Biochemist: The target is a DUF2274 domain-containing protein from Rhizobium, possibly just one domain of it: MFSDQGKGPPPKGPMDPELLEIIYKNVEMVHKAARLKTPPHKLAVIAAEMYNELLGRVVDVRDRAIVEAVIPILGNELRKRLLEATSEPGSGKRSAS

The starting design is a 72-residue minibinder: SSEEKRERRRALLRFARILIRDFFPEDGGLSSEEIEELIKELEDLIDELIERGVPLVEIVKAIVEVIERYKQ

This is the structural model for those sequences.
Amino acid sequence: MFSDQGKGPPPKGPMDPELLEIIYKNVEMVHKAARLKTPPHKLAVIAAEMYNELLGRVVDVRDRAIVEAVIPILGNELRKRLLEATSEPGSGKRSAS
Amino acid sequence: SSEEKRERRRALLRFARILIRDFFPEDGGLSSEEIEELIKELEDLIDELIERGVPLVEIVKAIVEVIERYKQ
Repeated sequence: MFSDQGKGPPPKGPMDPELLEIIYKNVEMVHKAARLKTPPHKLAVIAAEMYNELLGRVVDVRDRAIVEAVIPILGNELRKRLLEATSEPGSGKRSAS
Repeated sequence: SSEEKRERRRALLRFARILIRDFFPEDGGLSSEEIEELIKELEDLIDELIERGVPLVEIVKAIVEVIERYKQ
């Protein structure tokens, strides 16, 4: 049986009232910067998924300094995915090469 | 614990209010009364799902489902 330090069952206990809001605003801001009109129901699910991703990356979500450092990293990863998905206008990847 | 459940409840209700604003922007057409009614419904839903230990993503999906009913 492996020792599951910090990667055991996600803590279902304390949830910071502000943390989910911070994550959602980050997700919203990333989509707005990508000029996407993503509906709120998708933003909400992405925020919940990002919160779970945060739980998988930090040992203790109550460590505000680490959480606040990780959120922008997750947001930047989301931003990169969104920018690649939208591609630059007029620069479609047709089989020209 | 009951303290952890209260914190989760507060976080999810705060999040729900943000979602309501995004679903129904100033031009969105829900009255203050309808918003209060929606929030009361979400309070009951969130309390039930937290008590049952439902995972966060599933709670958020349920919240969105309720809000979408008011959109139609």

Where do they meet?

Structural biologist: The binder's first and third helices lie against a mostly helical site. Target Pro14 and Met15 sit in a loop, followed by helical stretches from Pro17 to Glu28 and from Pro40 to Asn52. The structures are all models, so every effect on binding is a prediction.

Biochemist: In the first trial, does Ile18 to Gln make the binder stickier?

Structural biologist: No, it is predicted to be less sticky. Binder Ile18, in the first helix, rests against target Glu21 and Tyr24. Glutamine yields no reliable pose, perhaps because a polar amide covers the tyrosine ring poorly.

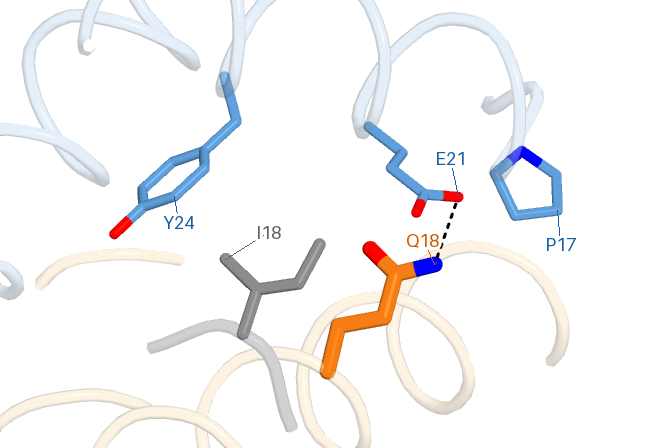
Ile18 to Gln near target Pro17, Glu21 and Tyr24, with the old side chain gray, the new one orange and the target's residues blue. Each close-up shows one of several predicted models, with close polar atoms joined by dashes; some don't hold up in repeat predictions, and the text doesn't count them.

Biochemist: Arg14 to Ser: keep or toss?

Structural biologist: Toss; predicted binding worsens. Binder Arg14 forms a salt bridge from the first helix to target Glu21. Serine is short and uncharged, so it could not replace that link, and the variant's placement becomes uncertain.

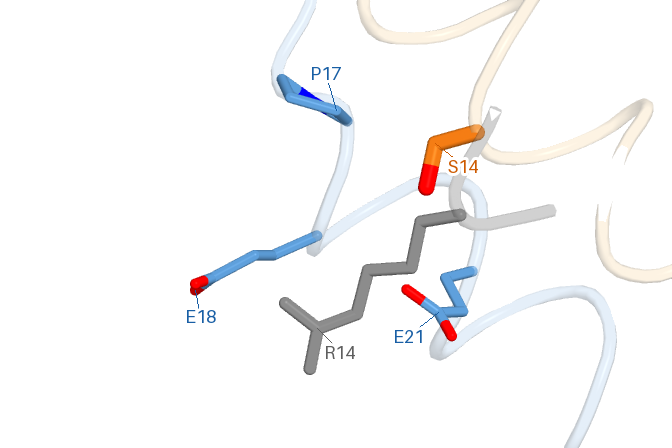
Arg14 to Ser near target Pro17, Glu18 and Glu21.

Biochemist: Does Phe23 to His improve affinity?

Structural biologist: No, predicted affinity is steady. Both rings sit against target Pro40 and His41 at the end of the binder's first helix, so a more polar ring seems tolerable. Binder Glu7 also picks up target Pro14, but the starting design remains the running best.

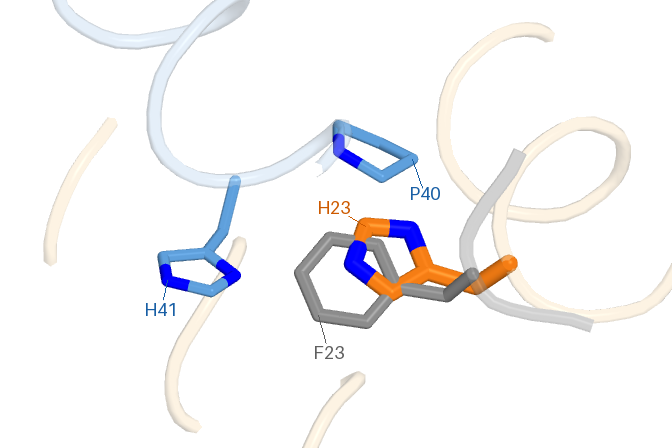
Phe23 to His beside target Pro40 and His41.

Biochemist: Tell me plainly whether Phe23 to Tyr helps or harms.

Structural biologist: It harms predicted binding, and no clear pose emerges. Since histidine is tolerated, polarity alone is an unlikely cause. The added hydroxyl may make the ring too long for the space by target Pro40 and His41.

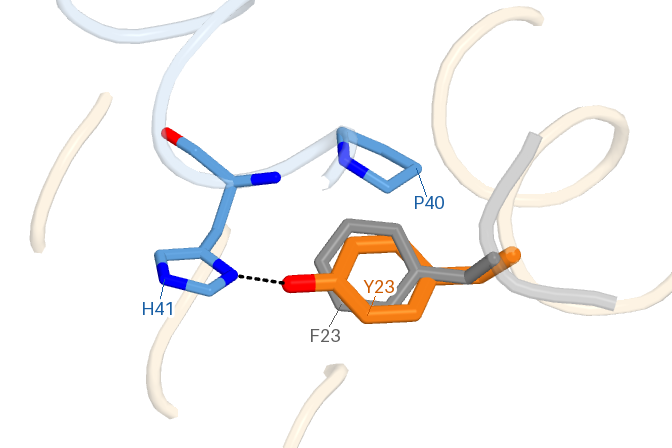
Phe23 to Tyr beside target Pro40 and His41.

Biochemist: Would one expect Leu12 to Gln to bind less well than the running best?

Structural biologist: Yes, much weaker binding is expected. Binder Leu12 only grazes target Leu20, so its contacts hardly explain why the variant cannot be placed reliably. It may support the first helix or the nonpolar core behind it.

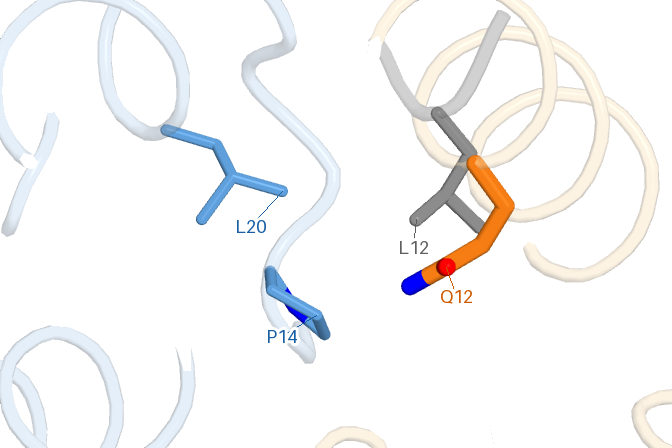
Leu12 to Gln near target Pro14 and Leu20.

Biochemist: Is the binder stickier with Glu4 to Leu?

Structural biologist: No, less sticky in the prediction. Binder Glu4 touches target Pro14, and leucine leaves the docking in doubt. That contact offers little explanation, though glutamate generally suits the exposed beginning of a helix.

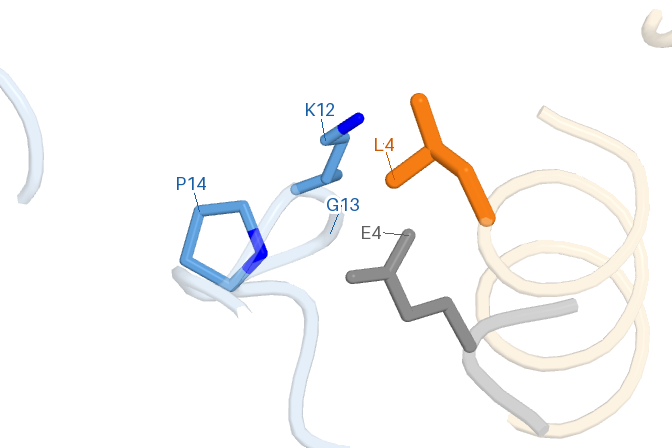
Glu4 to Leu near target Lys12, Gly13 and Pro14.

Biochemist: Keep or toss Leu56 to Phe?

Structural biologist: Toss; modelled binding worsens. Binder Leu56, on the third helix, nestles among target Met15, Leu20, Ala48 and Tyr51. Phenylalanine gives no dependable pose. It is still hydrophobic, so I suspect its size or shape.

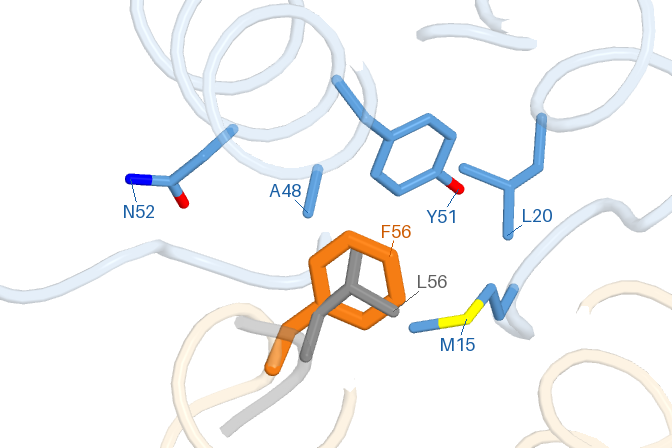
Leu56 to Phe among target Met15, Leu20, Ala48 and Tyr51.

Biochemist: Does affinity improve with Phe15 to Gln?

Structural biologist: No, predicted affinity drops sharply. Binder Phe15 reaches from the first helix to target Leu20, Tyr24 and Ala44, spanning both helical stretches. Glutamine finds no settled arrangement, probably because this nonpolar patch needs a broad hydrophobic side chain.

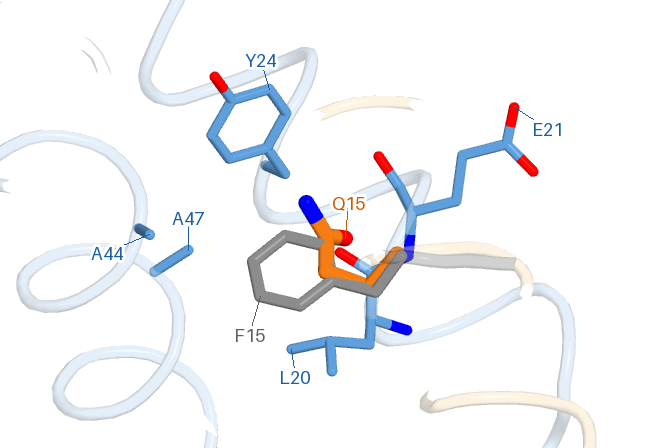
Phe15 to Gln, laid onto the earlier design's pose, near target Leu20, Tyr24 and Ala44.

Biochemist: Does Asp22 to Leu help or harm?

Structural biologist: It harms predicted binding greatly. Binder Asp22, late in the first helix, hydrogen-bonds to target Tyr24 and touches that residue and Pro40, though it lies near the like charge of target Glu28. Leucine would remove the repulsion but offers no polar interaction in return, which may be why its pose is unresolved.

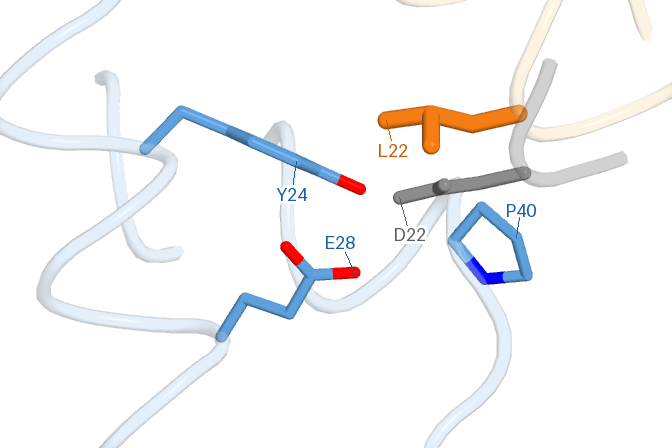
Asp22 to Leu near target Tyr24, Glu28 and Pro40.

Biochemist: Should I anticipate weaker binding from Asp22 to Lys?

Structural biologist: Yes, far weaker binding is anticipated. Lysine could in principle pair with target Glu28, but no trustworthy pose appears. This design may depend on the aspartate's hydrogen bond to target Tyr24.

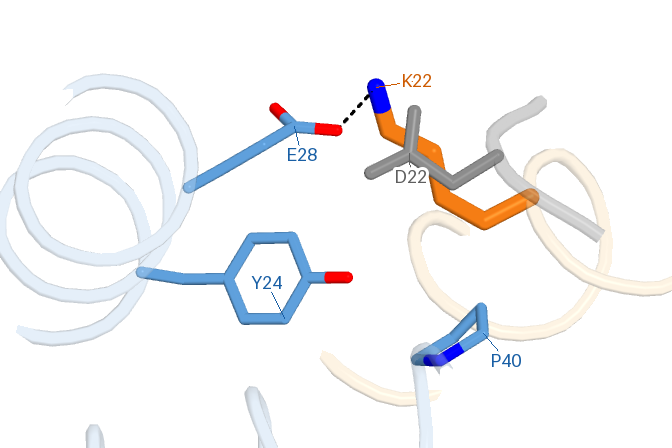
Asp22 to Lys near target Tyr24, Glu28 and Pro40.

Biochemist: Does Ala11 to Arg make it stickier?

Structural biologist: No, it is predicted to be far less sticky. Binder Ala11 tucks the first helix against target Met15 and Pro17. With arginine the complex is poorly defined, plausibly because a long, charged side chain cannot fit where a methyl group does.

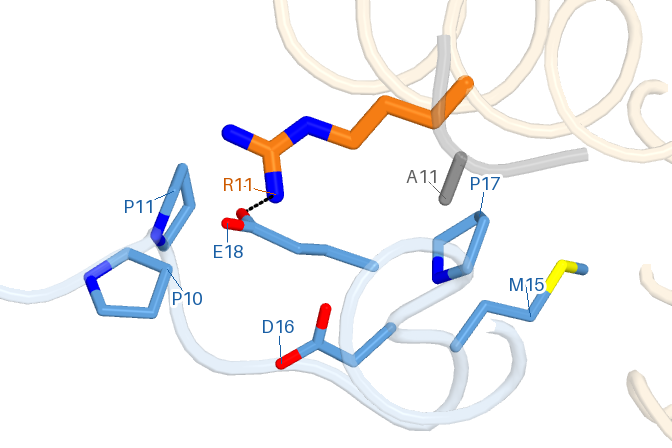
Ala11 to Arg near target Met15, Asp16 and Pro17.

Biochemist: Phe15 to Leu: keep or toss?

Structural biologist: Toss; computed binding is much worse, with no convincing pose. Leucine preserves the nonpolar character facing target Leu20, Tyr24 and Ala44, yet suffers as glutamine does. The ring's size and flat shape therefore seem to matter.

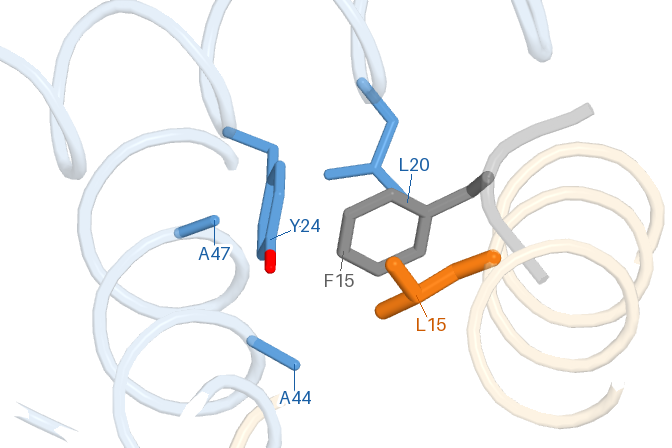
Phe15 to Leu near target Leu20, Tyr24 and Ala44.

Biochemist: Does Ile18 to Phe raise affinity?

Structural biologist: Yes, predicted affinity improves, and this becomes the running best. The ring retains contact with target Glu21 and Tyr24 and extends to Lys25. Given the glutamine result, broader nonpolar coverage probably suits this spot.

The surroundings shift too. Binder Arg14 gains target Pro17 and binder Val60 gains target Val45, while binder Phe15 loses target Ala44 and binder Asp22 loses target Pro40.

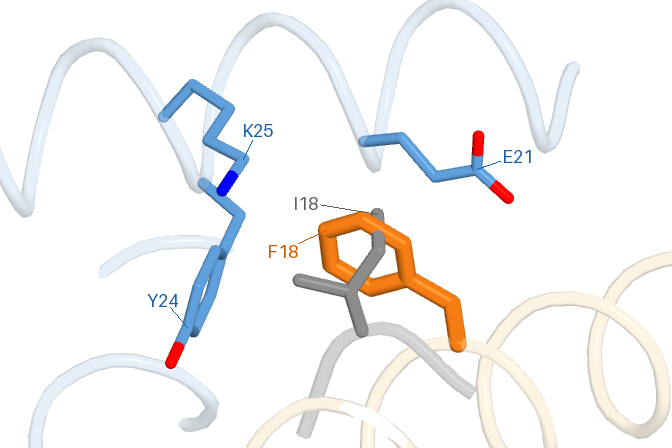
Ile18 to Phe beside target Glu21, Tyr24 and Lys25.

Biochemist: With Phe18 in place, does Leu56 to Phe help or harm?

Structural biologist: It harms predicted binding. Here the leucine touches target Met15, Ala48 and Tyr51. Phenylalanine keeps those and adds target Leu20, but binder Val60 loses target Val45. The bulkier ring may nudge the third helix out of position, so an added contact need not mean a better fit.

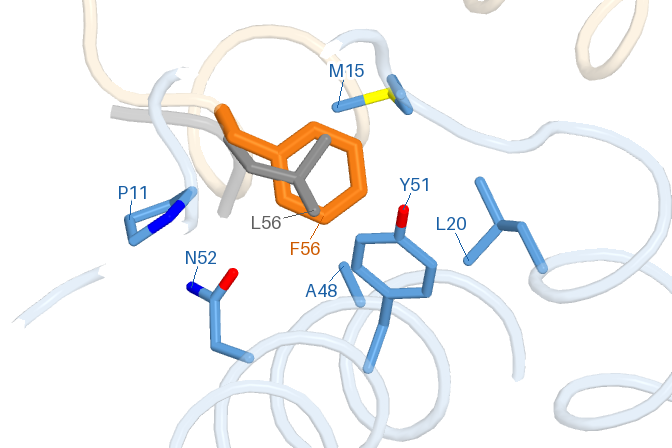
Leu56 to Phe among target Met15, Leu20, Ala48 and Tyr51.

Biochemist: Would one expect Val60 to Ala to weaken binding?

Structural biologist: Yes, a large loss is expected. Binder Val60, on the third helix, covers target Ala44, Val45 and Ala48. Alanine would likely leave a gap against those small side chains, and the variant has no well-defined position.

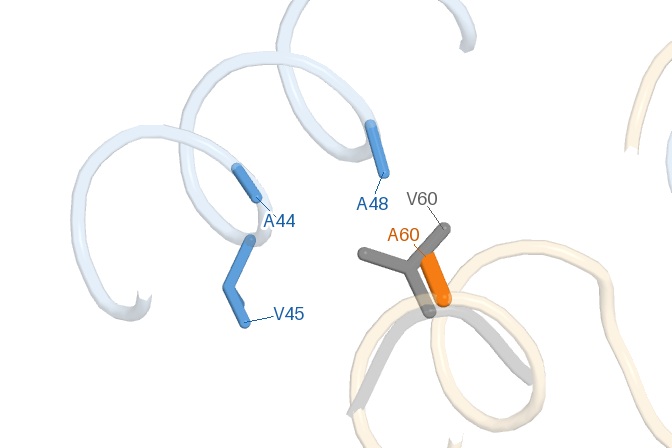
Val60 to Ala, laid onto the earlier design's pose, near target Ala44, Val45 and Ala48.

Biochemist: Does Val64 to Thr make the binder stickier?

Structural biologist: Yes, far stickier in the prediction, and it joins Phe18 in the running best. Both side chains lean from the third helix onto target His41, so the contacts don't explain the gain. Threonine keeps valine's shape with a hydroxyl replacing a methyl, which may suit a polar neighbor, although no new hydrogen bond shows.

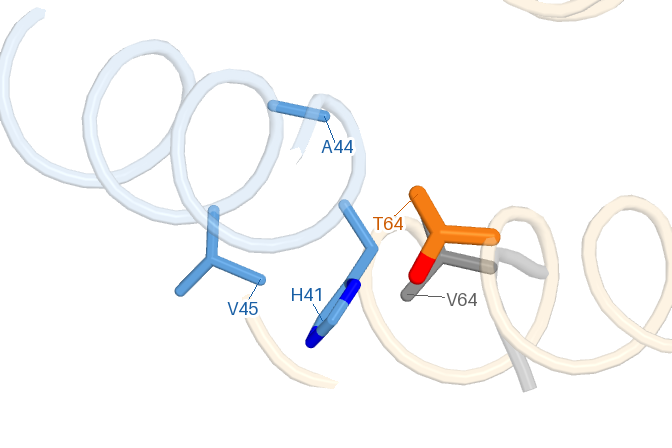
Val64 to Thr near target His41, Ala44 and Val45.

Biochemist: Keep or toss Pro55 to Ser?

Structural biologist: Either; predicted binding is about the same. This position lies in the binder's loop before the third helix, and neither residue makes lasting contact with the target. The running best retains proline.

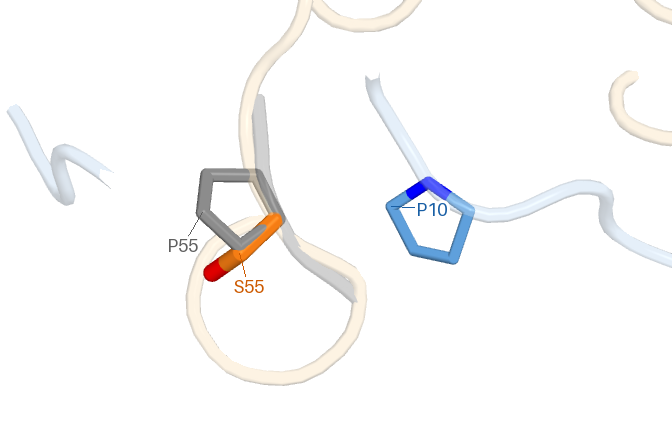
Pro55 to Ser, shown with target Pro10.

Biochemist: On the design with Phe18 and Thr64, does Asp22 to Lys improve affinity?

Structural biologist: Yes, predicted affinity improves, and the substitution is carried forward. Lysine gives up the hydrogen bond to target Tyr24 but still lies against it, and replaces the repulsion from target Glu28 with a salt bridge.

The same substitution is strongly unfavorable in the starting design. Phe18 and Thr64 may steady the complex enough to make the hydrogen bond dispensable, but these trials cannot say which of them matters for that.

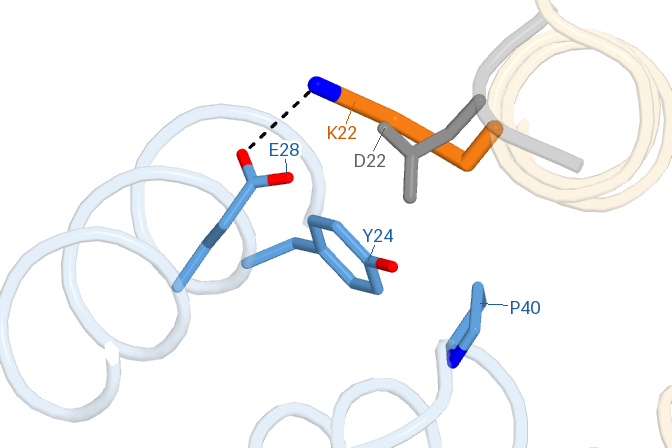
Asp22 to Lys near target Tyr24, Glu28 and Pro40.

Biochemist: Which design is best overall?

Structural biologist: The one combining Ile18 to Phe, Val64 to Thr and Asp22 to Lys. It is predicted to bind far better than the start, with a confidently modelled interface.

Its sequence is: SSEEKRERRRALLRFARFLIRKFFPEDGGLSSEEIEELIKELEDLIDELIERGVPLVEIVKAITEVIERYKQ

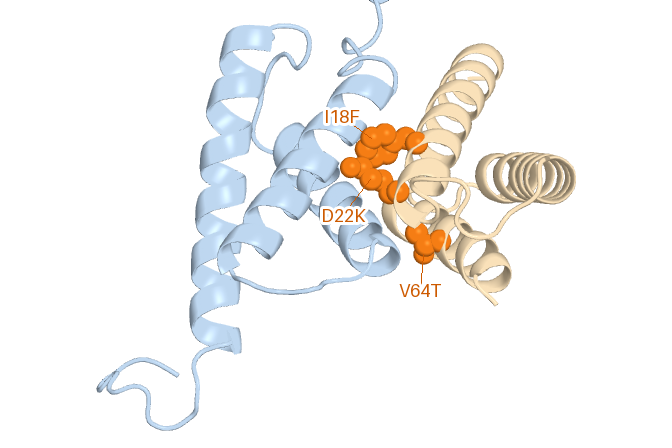
The whole final complex, with the target pale blue, the binder pale orange and the side chains that differ from the start as orange spheres.

Biochemist: So what does this target want from a binder?

Structural biologist: The predictions favor a closely fitted nonpolar center. On the binder's first helix, that means phenylalanines at 15 and 18 around target Tyr24, a small Ala11 against target Met15 and Pro17, and Leu12 retained. On the third, it means Leu56 by target Met15 and Tyr51, and Val60 over target Ala44 and Ala48.

At the edges, they favor binder Arg14 pairing with target Glu18 and Glu21, Thr64 beside target His41, and phenylalanine or histidine at binder position 23. Binder Lys22 opposite target Glu28 is favored only in the design already carrying Phe18 and Thr64.

In the binder, they argue against shrinking 15 or 60, enlarging 11 or 56, and placing glutamine at 12, 15 or 18, serine at 14, tyrosine at 23, or leucine at 4 or 22.